# Designing an antibody Fv against an archaeal Trm112 family protein

The target is a Trm112 family protein from a Nitrosopumilales archaeon.

Target sequence: MRRSMLDILACPIDKYYPLELIEIDTAEDKIIKENVIKEGILFCSQCSRFYPIIEEIPVMLPDELRDKEKDIQFLQKWQEKIPSKIIKNGNPWHL

Starting Fv, with VH and VL each numbered sequentially: VH: QVQLVESGGGLIQPGGSLRLSCAASGFTFRLYFMSWVRQAPGKGLEWVSVIDLFAVTYYADSVKGRFTISRDNSKNTLYLQMNSLRAEDTAVYYCARFDDDVMALAYWGQGTLVTVSS VL: QSALTQPPSASGSPGQSVTISCTGTSSDPVIMKYLSWYQQHPGKAPKLMIYEASKRPSGVPDRFSGSKSGNTASLTVSGLQAEDEADYYCSSFDRGLMGVVFGGGTKLTVL

A model of the two together, with the target as the first chain:
């Protein structure tokens, strides 16, 4: 995900903006000559929902389309890099 | 080659319903925001609606509650369901791809005409 | 939220330069940051000419240039040619609407 996407993304549940970006794994894209977020989180401060960025793709789904097992595995994988407000208190679920 | 081909326009009476389609080809459809933009005869461009990668939708106030944008990623097709049509909805309707690398509507179809008249 | 305001018309002679303005009322910096310009010939779909206020897509001649200052963006067409006669629209993303906005358009006449 490019950081410029933050300028146009909103929470899919309450349409709140701006979302908070948590960068977990970044790399330079040699073609566009800017850093892209490979792994990360978009966080809505209004509803406390988190949205994983996986392989550069933000997974911005409503709760009924979310995969709980995959989300929990994502949180476990990156636990040391994710703020406690998300790990312990994030929606729709947390560790 | 990116192509966007709109269809489903025509003549409809006020209060009627019409469904527009946009067939997309030459790109990975599911990775792009898609938009409808309309232009009344002799008038300027008016944004109608946008749908993101995950089918989250946004509408102009003038169509909110009457129009529904949707996408079928398995068919590479964008839709606009238009209900409770009014004479002021008469326009050419363009399908457009929003590109996040330029943050703009980079590719446009040629449009389909909707005429709402008695 | 903001509307984008353009003059309704502009004109110039072949070989001259013309500048078209686009002014927003919003203080949101995203509007001018992602300000784009579209060219539309009669009966044709719009074509993206400028994005991010000043960048050109591949295939757009360098005589088309964009700039911004404060809450105003400008499109300059230098070396004016007959085929530049068209309607020009500025556009951006408006976070207040969570949608795209267009200016009213400017008809450019080549004299």

Every structure and binding verdict here comes from computation, and none from experiment.

## 1. What does VH F98I do?

This CDR-H3 variant ranks worse than its parent, the starting design. VH Phe98 packs against Ile8 in the target's N-terminal helix, whereas the isoleucine variant has no reliably modelled binding mode. Both side chains are hydrophobic, so the ring's reach or flat shape may be what matters.

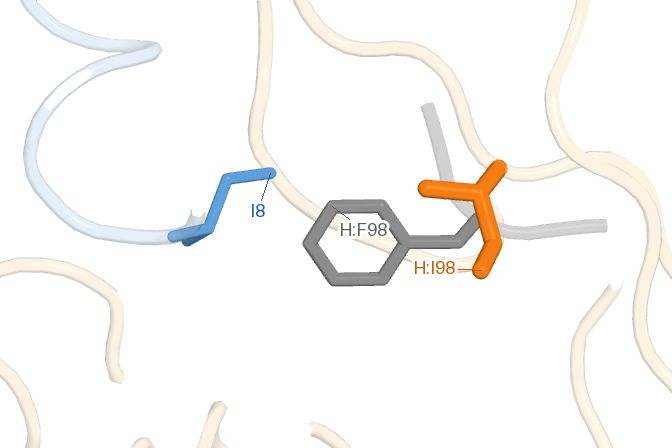
VH F98I beside target Ile8, with the old side chain gray, the new one orange and target residues blue. Each close-up shows one of several predicted models, with close polar atoms joined by dashes; the text goes by what most predictions agree on, which may be fewer bonds.

## 2. How does VH F33M + D100H fare?

The pair is predicted to be deleterious. In the parent, VH Phe33 in CDR-H1 lies against target Met5 and Ile8, and VH Asp100 in CDR-H3 also touches Met5. The variant cannot be docked with confidence. It gives up both an aromatic ring and a negative charge, and either loss could be responsible.

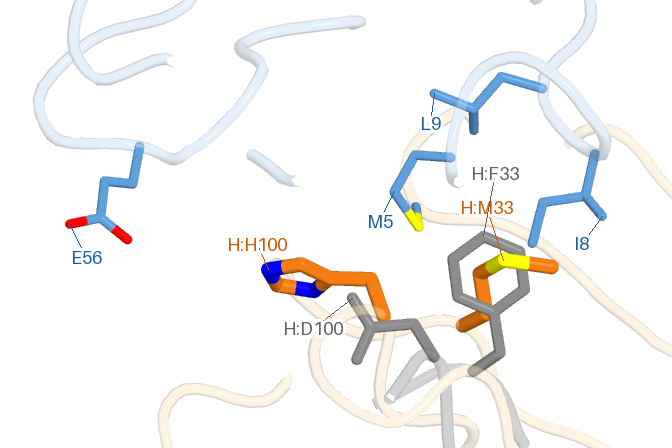
VH F33M + D100H with target Met5, Ile8, Leu9 and Glu56.

## 3. What happens with VL Y34P?

Binding is predicted to be weaker. VL Tyr34, in CDR-L1, packs against target Asp7 and hydrogen-bonds to it. Proline cannot donate a hydrogen bond and restricts the backbone, so it may distort the loop, although the variant's pose is too uncertain to show this.

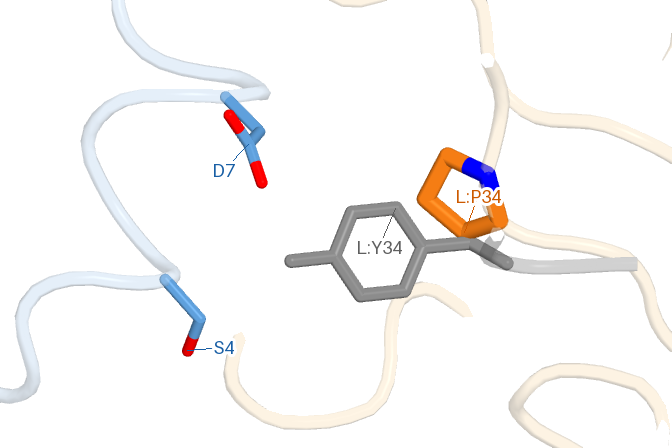
VL Y34P laid onto the parent's pose, near target Ser4 and Asp7.

## 4. What comes of VH D100E + VL V100W?

This variant ranks far better and becomes the parent. VH Asp100 touched only target Met5, while the longer glutamate also packs against Arg2 and hydrogen-bonds to its backbone. Nearby, VH Asp101 gains a salt bridge to target Arg2, and VH Phe98 picks up Met5.

VL position 100, in CDR-L3, makes no consistent target contact as valine or tryptophan. The glutamate's reach is the more visible explanation, but the substitutions arrive together and an indirect contribution from tryptophan remains possible.

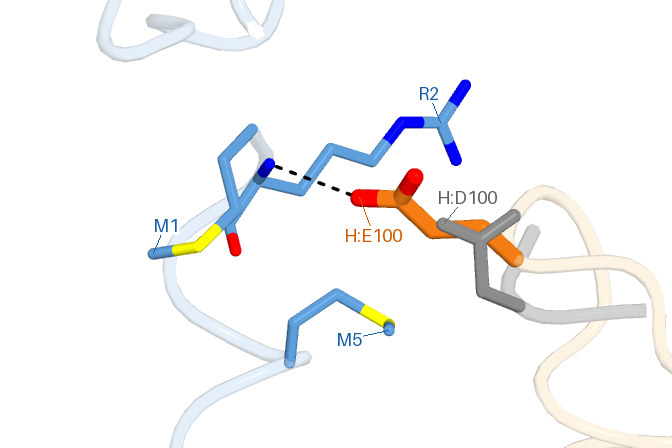
VH D100E with target Met1, Arg2 and Met5.

## 5. What is the effect of VL R95W?

It is predicted to be severely damaging. VL Arg95, in CDR-L3, rests against target Tyr17, and with tryptophan no dependable complex emerges. An aromatic ring might seem a natural partner for tyrosine, but this site may need arginine's flexibility and hydrogen-bond donors.

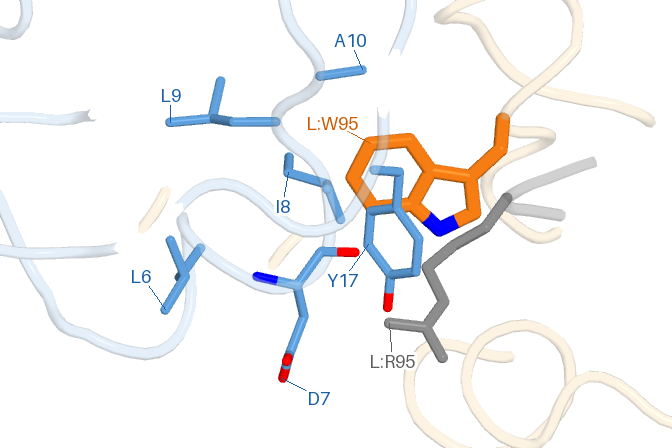
VL R95W with target residues Leu6 through Ala10 and Tyr17.

## 6. Where does VH L53R + VL F93G rank?

It ranks far worse than the parent. VH Leu53, in CDR-H2, only grazes target Ile57, while VL Phe93, in CDR-L3, packs against target Ile8. The variant's placement is uncertain. Glycine removes a hydrophobic partner for Ile8, and arginine puts a charge near a nonpolar patch, so both are plausible causes.

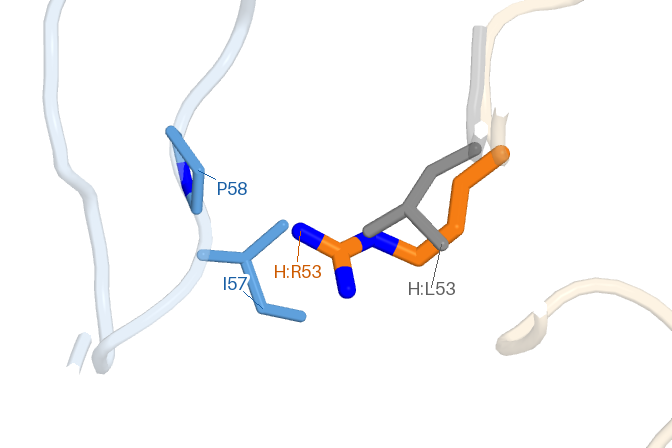
VH L53R with target Ile57 and Pro58.

## 7. How does VH L53Q + F54W compare?

The model predicts weaker binding for this CDR-H2 pair. VH Phe54 covers target Ile57, Pro58, Val59 and Leu61. Tryptophan occupies much the same loop surface, trading Ile57 for Met60, and VH Gln53 loses leucine's marginal contact with Ile57.

Elsewhere, the VH Thr57 backbone gains a hydrogen bond to target Lys15, and VL Met98 meets target Tyr17. Losing Ile57 may matter, but the contacts do not clearly explain the decline.

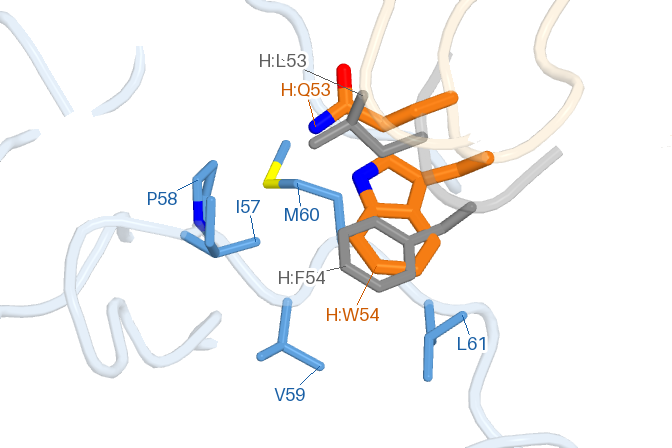
VH L53Q + F54W with the target loop from Ile57 to Leu61.

## 8. What does VL Y34N change?

The substitution is predicted to be beneficial and is carried forward. Asparagine keeps the hydrogen bond to target Asp7 while giving up tyrosine's packing. Target Arg2 switches its salt bridge from VH Asp101 to VL Glu52 in CDR-L2. VH Asp101 now touches target Ile32, and VH Glu100 reaches target Met1.

A smaller polar residue may let the target's N-terminus settle more favorably, without the backbone constraint of proline.

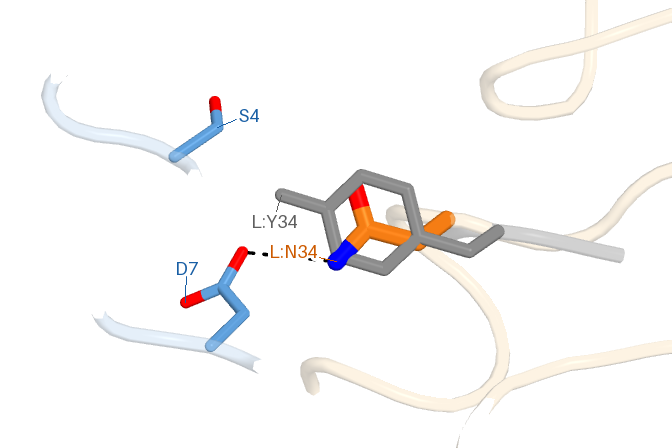
VL Y34N with target Ser4 and Asp7.

## 9. How does VH D52E + VL D94A turn out?

It ranks better, and both substitutions join the parent. VH Asp52, in CDR-H2, had no stable target contact, and glutamate only brushes target Leu9 and Met60. VL position 94, in CDR-L3, has no lasting contact before or after.

The clearer changes are nearby. VH Phe33 gains packing on target Met5 and Leu9, and VH Ala55 meets target Pro62, while VH Leu53 loses its hold on Ile57. The benefit may come from loop repositioning, and neither substitution can be credited alone.

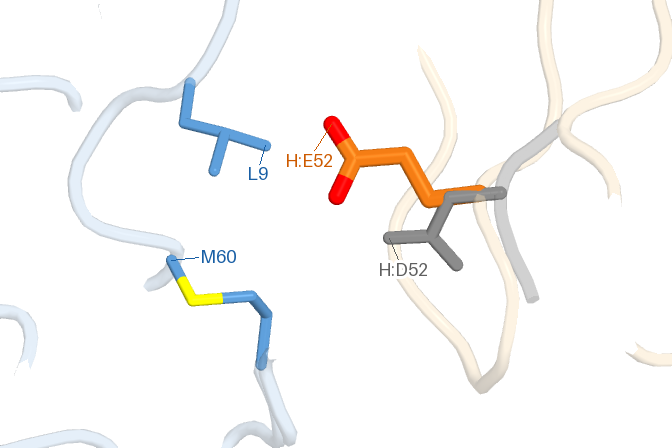
VH D52E with target Leu9 and Met60.

## 10. What follows from VH E100I + M103Y?

Much weaker binding is predicted, and no credible pose is found. In the parent's CDR-H3, Glu100 packs along target Met1, Arg2 and Met5 and hydrogen-bonds with Arg2, while Met103 lies against target Ser4, Met5 and Ile8. Isoleucine cannot make glutamate's side-chain hydrogen bond, and a rigid tyrosine may fit the helix less well than flexible methionine. Their separate costs are unknown.

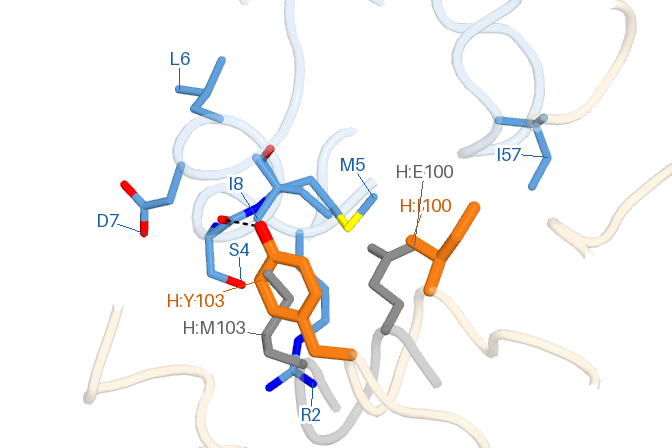
VH E100I + M103Y with target Arg2, Ser4 through Ile8, and Ile57.

## 11. What about VL F93Q?

This variant ranks worse. Glutamine still packs against target Ile8, as phenylalanine did, but neighboring VL Arg95 loses its packing on target Asp7 and its hydrogen bonds to the backbone of Asp7 and Ile8. The ring may therefore both cover a hydrophobic residue and help position CDR-L3, which would also fit the result for the variant containing VL F93G.

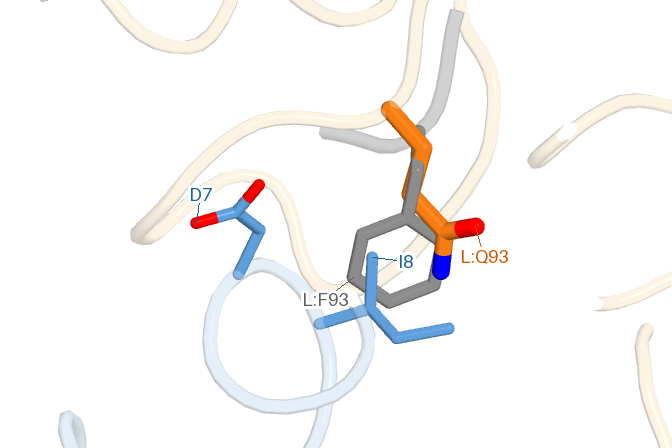
VL F93Q with target Asp7 and Ile8.

## 12. What is predicted for VH F33V + Y58M?

The combination is predicted to be strongly deleterious. VH Phe33 packed on target Met5 and Leu9, and VH Tyr58, in CDR-H2, on target Lys15. Neither replacement keeps a consistent contact. VH Ala55 also leaves target Pro62 and VL Arg95 releases target Asp7, although VH Phe54 gains target Pro58.

Valine is probably too short, and methionine lacks a flat face for the lysine side chain, but the loss cannot be divided between them.

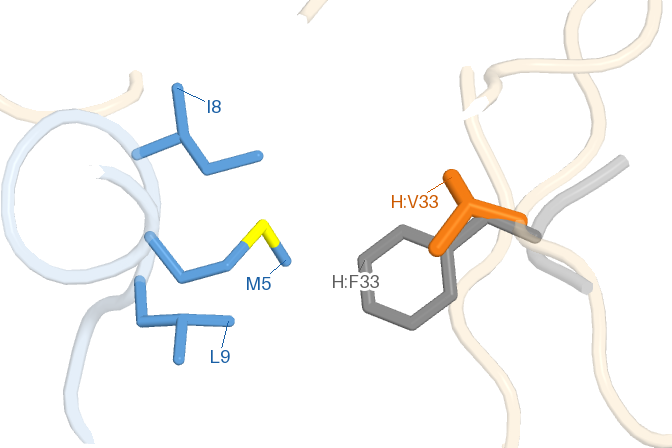
VH F33V with target Met5, Ile8 and Leu9.

## 13. How does VH F33S + E100K perform?

It ranks far worse. VH Ser33 loses the packing on target Met5 and Leu9. VH Lys100 retains the hydrogen bond from its own backbone to target Arg2, but loses glutamate's packing and side-chain hydrogen bond. VH Lys64 ends up near the like-charged target Lys15, VH Ala55 leaves target Pro62, and VL Arg95 loses its bonds to the backbone of target Ile8 and Leu9.

Both the missing ring and a positive charge beside Arg2 could contribute.

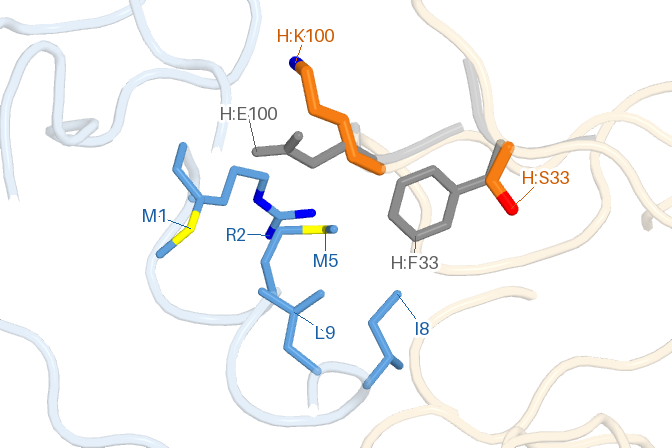
VH F33S + E100K with target Met1, Arg2, Met5, Ile8 and Leu9.

## 14. What results from VH L53T + F54S?

The pair is predicted to bind more weakly. VH Thr53 loses leucine's light touch on target Ile57. VH Ser54 contacts target Met60 and hydrogen-bonds to its backbone, but gives up phenylalanine's packing on Ile57, Val59 and Leu61. VH Leu31 picks up target Ile57, while the VH Ala55 contact with Pro62 and the VL Arg95 bonds to Ile8 and Leu9 disappear.

A new polar contact seems a poor exchange for hydrophobic coverage, though the effect of position 54 is not isolated.

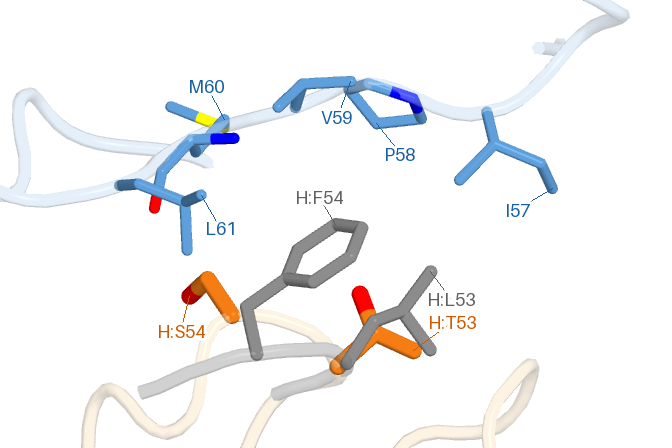
VH L53T + F54S with the target loop from Ile57 to Leu61.

## 15. What does VL N34S do?

It is predicted to be neutral, and the parent keeps asparagine. Serine loses the hydrogen bond to target Asp7. VL Arg95 and VL Met98 lose packing on target Asp7 and Ala10 respectively, and VH Asp101 approaches the like-charged target Asp29.

The contacts do not explain why these changes cost so little. Considering tyrosine, proline, asparagine and serine together, a small polar residue that leaves the backbone unconstrained may matter more than the hydrogen bond itself.

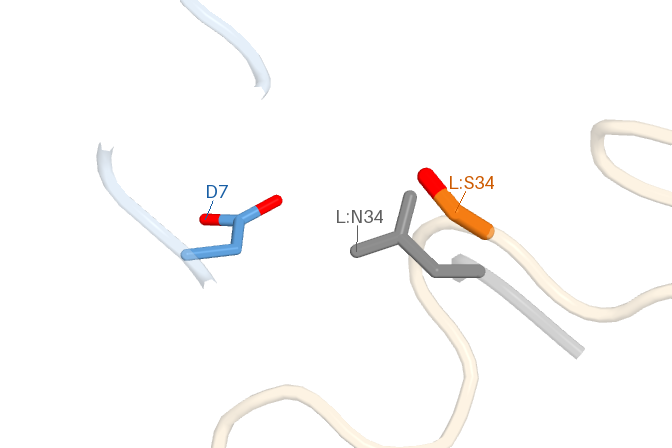
VL N34S beside target Asp7.

## Which design ranks highest overall?

Variant 9 does, carrying VH D52E + D100E and VL Y34N + D94A + V100W. It ranks far better than the starting design, and its interface is modelled with confidence.

Final sequences: VH: QVQLVESGGGLIQPGGSLRLSCAASGFTFRLYFMSWVRQAPGKGLEWVSVIELFAVTYYADSVKGRFTISRDNSKNTLYLQMNSLRAEDTAVYYCARFDEDVMALAYWGQGTLVTVSS VL: QSALTQPPSASGSPGQSVTISCTGTSSDPVIMKNLSWYQQHPGKAPKLMIYEASKRPSGVPDRFSGSKSGNTASLTVSGLQAEDEADYYCSSFARGLMGWVFGGGTKLTVL

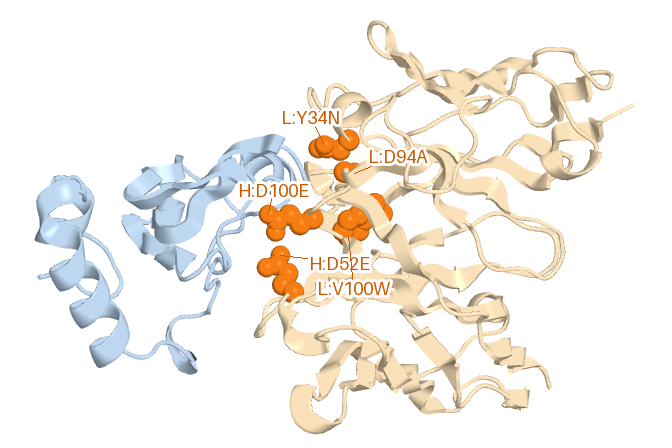
The final complex, with the target pale blue, the binder pale orange and side chains that differ from the start as orange spheres.

## What does this target want from a binder?

The predictions favor hydrophobic coverage of target Met5, Ile8 and Leu9, supplied by VH Phe33, Phe98 and Met103 and VL Phe93. Single substitutions support keeping the rings at VH 98 and VL 93, while the evidence for VH 33 and 103 comes from pairs. Paired substitutions also favor VH Phe54 on the target's Ile57 to Leu61 loop, with Leu53 beside it, and VH Tyr58 against target Lys15.

Around this core, the predictions favor acidic residues near target Arg2, with VH Glu100 reaching its backbone and VL Glu52 pairing with its charge. Target Asp7 forms a salt bridge with VL Lys33, and a small polar residue, asparagine or serine, suits VL 34. Arginine at VL 95 bonds to the target backbone from Asp7 to Leu9 and packs on Tyr17.

The predictions argue against shrinking the interface aromatics at VH 33, 54 and 98 or VL 93, and against proline at VL 34 or tryptophan at VL 95. Variants with histidine, isoleucine or lysine at VH 100 also rank worse, though each carries a second substitution.